Designing a nanobody against a Pinctada imbricata helicase

A phenylalanine, set in a loop beside a leucine, is the only aromatic residue in an otherwise largely polar patch of an ATP-dependent DNA helicase from Pinctada imbricata. The target sequence, which may be a single domain, is paired here with a nanobody of 113 residues. All structures and effects on binding are computed, and none has been measured.

Target sequence: MDDRQMKAQDLALRGHNIVITGQGGTGRTFLIKQLCKDLSKKGTSYAVTSTAGLGATLFGRATTIHKFIGFEDGRHQNNQLLYLIQTDERFLTAKSNILNTDVLIIDEVSMLSSKVLKQIEYVCRGVRKKEKYFGGMQVVLS

Starting nanobody: DVQLVESGGGLVQPGGSLRLSCAASESIAIIFNLAWYRQGPGEQRELVAVINDRGDTKYADSVKGRFTISRDNAKNMVYLLMSNLRPEDTAVYYCNRRPRDPWGQGTQVTVSS

In silico complex, binder last:
């Protein structure tokens, strides 16, 4: 792990929102795996949108952005999605994800529209009832 | 926000057993991780045991084989069964979902003859 990777790891472990850039696919996968191991050592719950060997750990979950907040095609406006996550039994998994995840690691963020990212931020704030970005949930973009 | 209230602490002799309870104000069925922490005199708070919603557990090395964490989602309870207690286990014990959440008052466990 080079100096830039070590710095990114340190910032992420200290709770900062970070963007990981300039790595090849294998390098980013390694960094994400190492971050997940370190988060687990601290007892920090995390979710990762990559399947690169990051499933079924005590503190970690593999997911997709769509499954994380419970929408499939982006049909809901922000207020509608927030209301559904707060009230609808079909969105209980999304509610649990938002309330219980300390760190969301979004792999391949370039494939994610700014609309979707803003919607995630909006529902996180609403469900967690906190005015911080993402309702205080940490995000790591890769 | 879920409130978690610890109970069941007390004075126990070395080698004894004690079961701590943690009562939740809301359903714990949707809560990923529930954990016990402890803080001894003059020490930092440390993780003792954690259980997730799938039933997976992890223990601090100092308590492996002696302590058992469990959760009862139907009763909204988390338990810590402590066996073969040692003076070094003397601490205030706390139940929490994660370190960033507010801490309760805890429950004192004292292991002394």
């Amino acid at each position: 792990m080079d100096d830039r990777q070590m710095k990114a790891q340190d910032l992420a472990l200290r709770g900062h929102n970070i963007v990981i850039t300039g790595q090849g696919g294998t390098g980013r996968t390694f960094l994400i795996k190492q971050l997940c191991k370190d988060l687990s050592k601290k007892g920090t719950s995390y979710a990762v949108t990559s399947t690169a060997g990051l499933g079924a750990t005590l503190f970690g979950r593999a997911t997709t952005i769509h499954k994380f907040i419970g929408f499939e095609d982006g049909r809901h406006q922000n207020n509608q999605l927030l209301y559904l996550i707060q009230t609808d039994e079909r969105f209980l998994t999304a509610k649990s994800n938002i309330l219980n995840t300390d760190v969301l690691i979004i792999d391949e963020v370039s494939m994610l529209s700014s609309k979707v990212l803003k919607q995630i931020e909006y529902v996180c704030r609403g469900v967690r009832k906190k005015e911080k970005y993402f309702g205080g949930m940490q995000v790591v973009l890769s | 926000d879920v409130q978690l209230v610890e109970s069941g602490g007390g004075l126990v002799q070395p080698g004894g057993s004690l079961r701590l309870s943690c009562a939740a104000s809301e359903s714990i069925a949707i809560i990923f991780n529930l954990a016990w922490y402890r803080q001894g005199p003059g020490e930092q708070r440390e993780l003792v045991a954690v259980i997730n919603d799938r039933g997976d557990t992890k223990y601090a090395d100092s308590v492996k084989g002696r302590f058992t964490i469990s959760r009862d989602n139907a009763k909204n309870m988390v338990y810590l069964l402590m066996s073969n207690l040692r003076p070094e286990d003397t601490a205030v014990y706390y139940c929490n979902r994660r370190p960033r959440d507010p801490w309760g008052q805890g429950t004192q466990v004292t292991v002394s003859s």

Residues are numbered sequentially along each chain, not by an antibody scheme. Every substitution is in the nanobody, and each variant is built from the best design so far and compared with it. The starting design has no reliable modelled position on the target.

With F32T in CDR1 and R54L in CDR2, predicted binding is weaker. An aromatic ring gives way to a small polar group, and a positive charge to a hydrophobic branch. Neither design docks convincingly, so contacts cannot explain the result, and both substitutions are dropped.

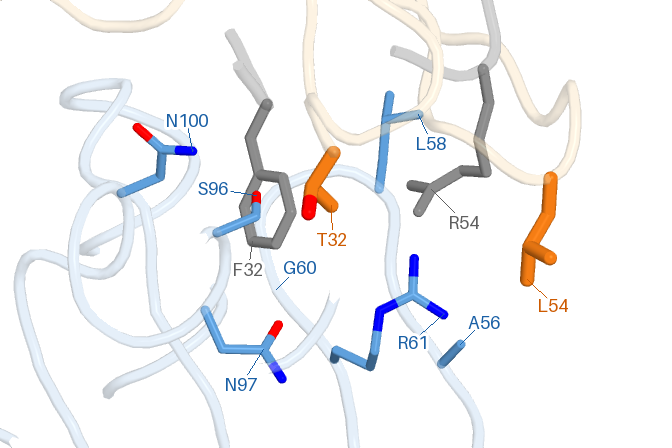
F32T and R54L near target L58, R61 and N100, with old side chains in gray, new ones in orange and target residues in blue. In every panel, a dashed line is a polar contact in that particular model; the description keeps to bonds found in a majority of the models.

R54P, on its own, is predicted to diminish binding. Proline removes a charge and restricts the CDR2 backbone, but the pose remains too uncertain to show whether either matters. R54 stays.

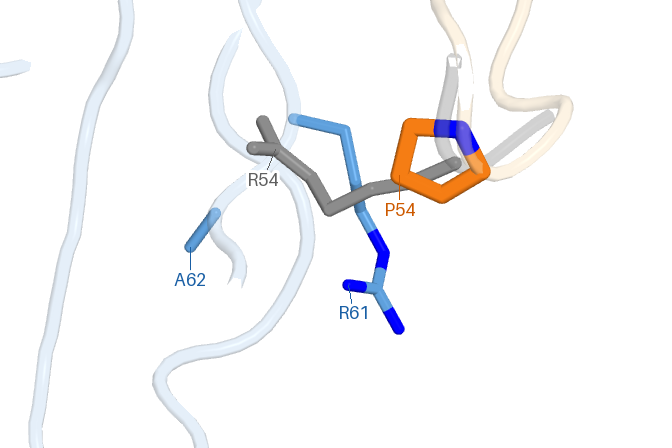
R54P near target R61 and A62, with the old binder laid onto the new pose.

R97W, in CDR3, makes the modelled interaction much stronger. The nanobody now settles on the target, with W97 lightly touching the helical target residues L99 and N100. So light a contact hardly accounts for the gain. Replacing a flexible, charged side chain with a broad ring may also help to organize CDR3. The substitution is carried forward.

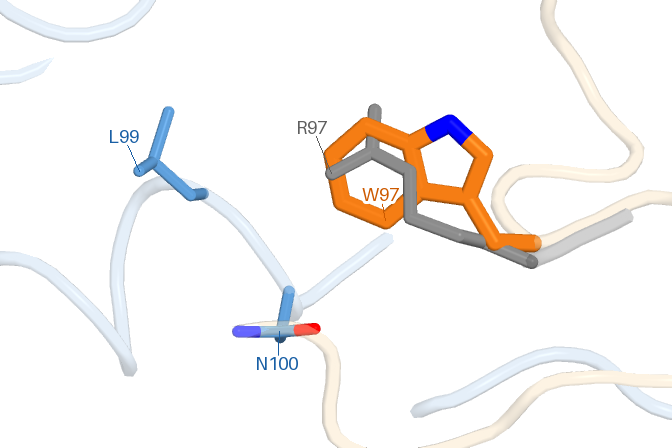
R97W beside target L99 and N100.

With R100S, also in CDR3, the modelled interface deteriorates sharply. The arginine hydrogen-bonds to Q138 on a target strand, whereas serine only grazes target R128 and K130. Binder R54 also comes near the like-charged target R61. Serine is probably too small to make up for the lost contact, and it is not kept.

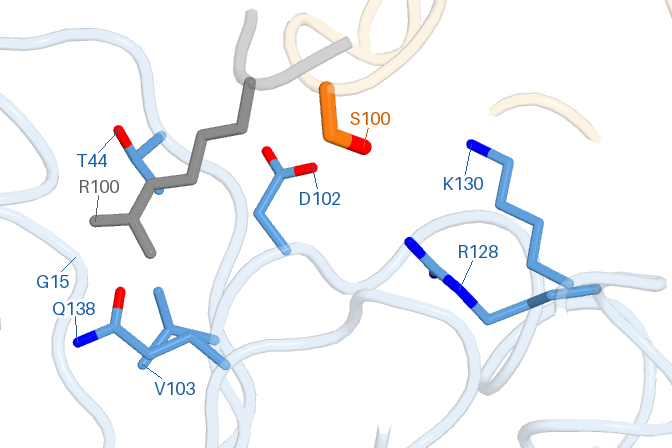
R100S amid target T44, D102, R128, K130 and Q138.

The CDR2 variant D53Y is far less likely to bind, by the model. The aspartate only brushes target R61, yet with tyrosine the nanobody loses its defined pose. A small acid may suit this positive neighbor better than a bulky ring does, so D53 remains.

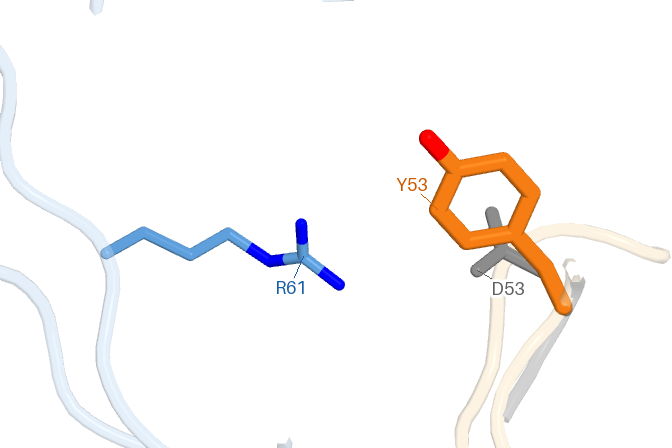
D53Y near target R61, with the variant laid onto the earlier design's pose.

Combining F32Q in CDR1 with N52S in CDR2 improves the modelled interface. F32 packs against target R61, S96 and N100. Q32 retains only the packing on N100 and the backbone hydrogen bond to it, a polar setting that plausibly suits an amide. At position 52, packing on target L58 fades to a light touch. Elsewhere, binder P99 gains contact with target T44, while binder N33 loses a hydrogen bond to target S45. Both substitutions are carried forward, though neither can be credited alone.

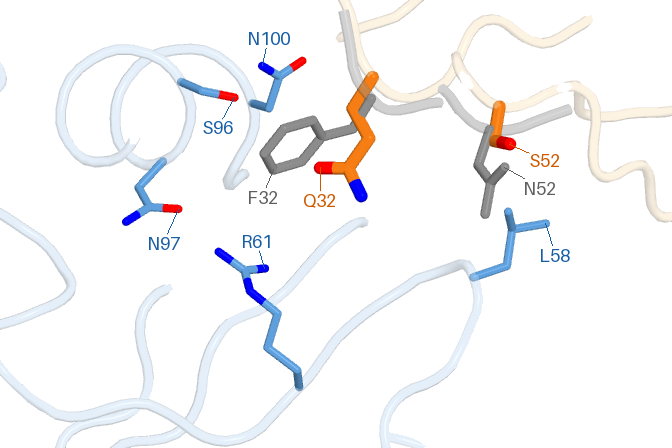
F32Q and N52S with target L58, R61, S96 and N100.

V50I in CDR2 together with W97F in CDR3 gives weaker predicted binding. Isoleucine packs on target F59 just as valine does. W97 by now packs on target L99, but the smaller phenylalanine merely skims target L99, N100 and D102. That looser fit may outweigh a new contact between binder I30 and target K95, although V50I could also be responsible. The pair is discarded.

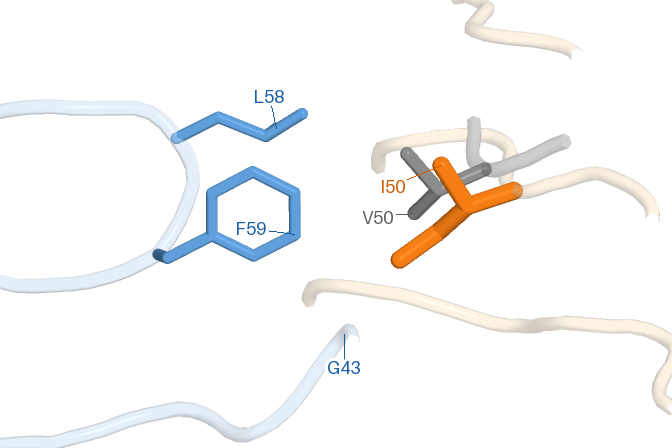
V50I beside target G43, L58 and F59.

When I31L in CDR1 is paired with R100M in CDR3, the modelled interaction gets much weaker. Either residue at position 31 makes only slight contact with target N100. Methionine gives up the hydrogen bond to target Q138 and scarcely reaches that residue or target D102. Binder I30 gains contacts with target K95 and S96, but binder N33 loses its hydrogen bond to the target L58 backbone, and binder P99 leaves target T44. The interface seems to shift, for reasons that cannot be assigned to one substitution, and neither is retained.

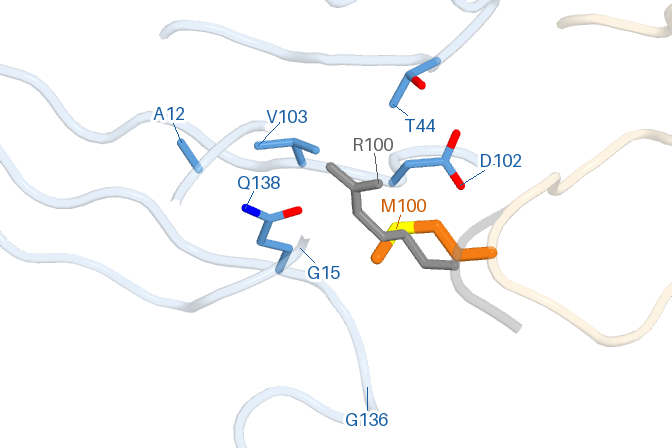
R100M amid target T44, D102, V103 and Q138.

R100L is predicted to boost binding. Leucine also forgoes the hydrogen bond to target Q138, but it packs against the target loop residues T44 and D102, which neither serine nor methionine does in the earlier variants. The hydrogen bond thus appears dispensable when close packing replaces it, since even polar residues offer carbon surfaces to a compact, branched side chain. L100 joins the best design so far.

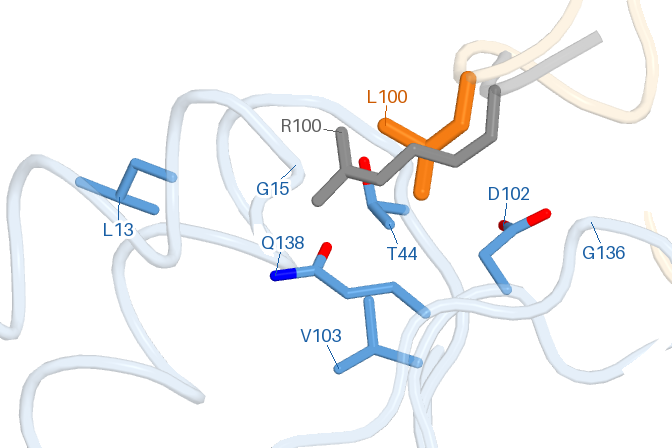
R100L amid target T44, D102, V103 and Q138.

P99T, next door in CDR3, leaves the nanobody less likely to bind, by the model. Proline packs on target T44 and D102, while threonine hydrogen-bonds to both and adds a backbone bond to D102. Binder W97 gains packing on target L99, but binder L47 loses target G43 and binder L100 loses target T44. Hydrogen bonds must repay the cost of displacing water, and these may be worth less than proline's rigidity and the packing around it. P99 stays.

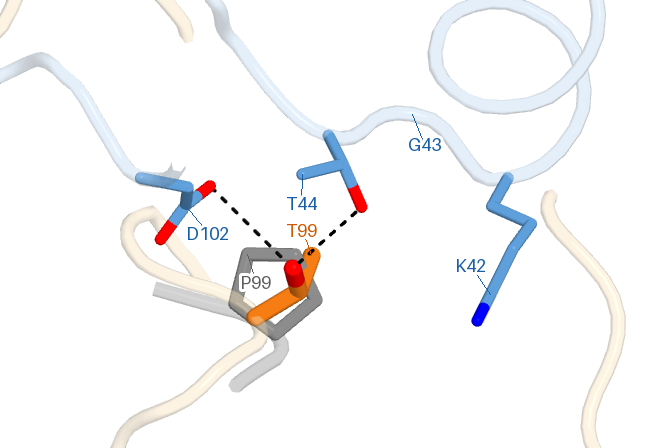
P99T beside target K42, G43, T44 and D102.

With I30T in CDR1, predicted binding is far weaker. I30 hydrogen-bonds through its backbone to target N100. Threonine could in principle do the same, yet the variant has no dependable pose. The larger hydrophobic side chain may hold CDR1 in shape, and it is retained.

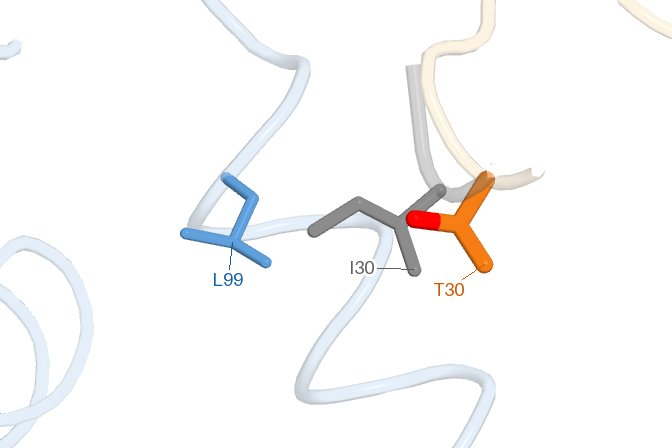
I30T near target L99, with the variant laid onto the earlier design's pose.

S52V causes the modelled interface to deteriorate. Like serine, valine only brushes target L58. Binder K58 gains packing on that leucine, but binder V50 loses it, suggesting that the branched side chain disturbs its neighbors without adding much itself. Serine is kept.

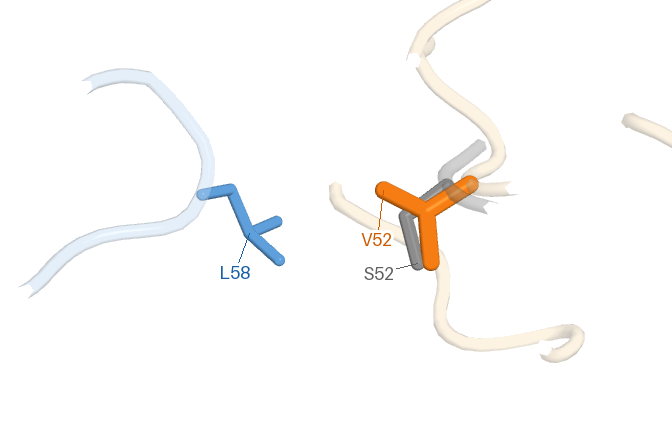
S52V beside target L58.

I30T combined with D101S in CDR3 is predicted to diminish binding greatly. The pose becomes undefined, so neither the backbone bond from position 30 to target N100 nor the salt bridge from binder D101 to target K130 can be placed. Because I30T alone has this effect, the variant says little about the value of the salt bridge. Both substitutions are set aside.

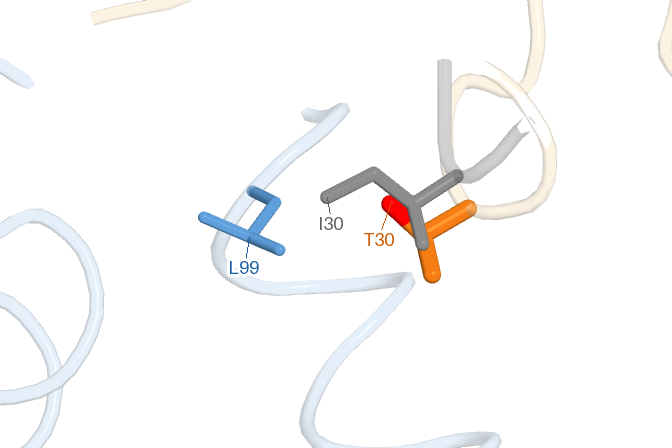
I30T near target L99.

For S52Y, the modelled interaction gets much weaker. Tyrosine trades serine's light touch on target L58 for no stable contact at all. Binder I30 gains packing on target L99, but binder N33 loses its bond to the target L58 backbone, and binder V50 loses both target L58 and F59. The ring probably crowds this part of the interface, and S52 remains.

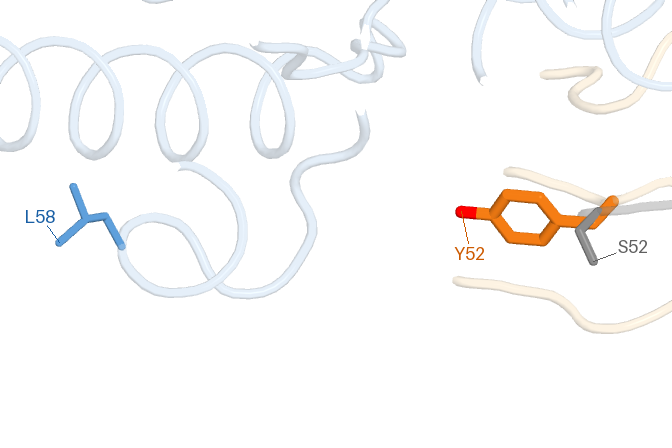
S52Y near target L58.

D56P, in CDR2, makes predicted binding much weaker. The aspartate lightly touches target L58, whereas the proline grazes target G43, T44 and S45 in a different pose. Proline may reshape the loop, though such faint contacts do not settle the cause. The substitution is not adopted.

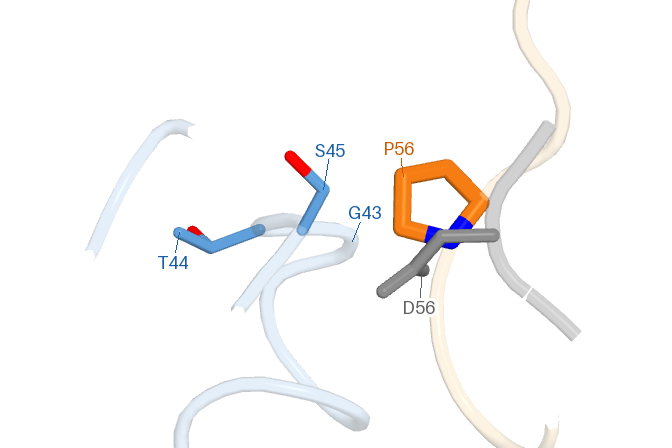
D56P near target G43, T44 and S45, with the old binder laid onto the new pose.

The best design overall carries F32Q, N52S, R97W and R100L. Its predicted binding is far stronger than that of the start, and its interface is modelled with confidence.

Final nanobody: DVQLVESGGGLVQPGGSLRLSCAASESIAIIQNLAWYRQGPGEQRELVAVISDRGDTKYADSVKGRFTISRDNAKNMVYLLMSNLRPEDTAVYYCNWRPLDPWGQGTQVTVSS

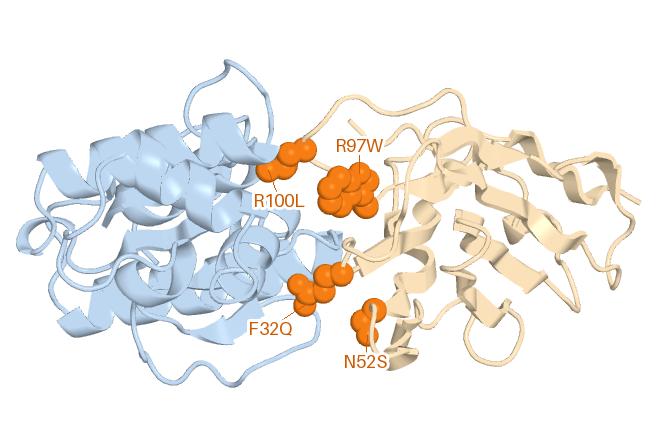
The final complex, with the target in pale blue, the binder in pale orange and side chains that differ from the start as orange spheres.

The predictions favor a binder that covers the target's L58 and F59 loop with compact hydrophobic side chains. Binder V50 packs on both residues, L47 and K58 pack on F59, and N33 hydrogen-bonds to the L58 backbone. Nearby, framework Y37 bonds to the target K42 backbone. In CDR1, the backbones of I30 and Q32 engage target N100, and isoleucine is strongly preferred to threonine at position 30.

In CDR3, the model favors rigid P99 and branched L100 against target T44 and D102, with acidic D101 facing target K130. Binder R98 bonds to the target L99 backbone despite lying near the positive target R128 and K130. Tryptophan is favored over arginine at position 97, although it is not among the firm contacts of the final model. The changes to avoid, by these predictions, are valine or tyrosine at binder position 52, tyrosine at 53, proline at 56, serine at 100, and trading the packing at 99 for extra hydrogen bonds.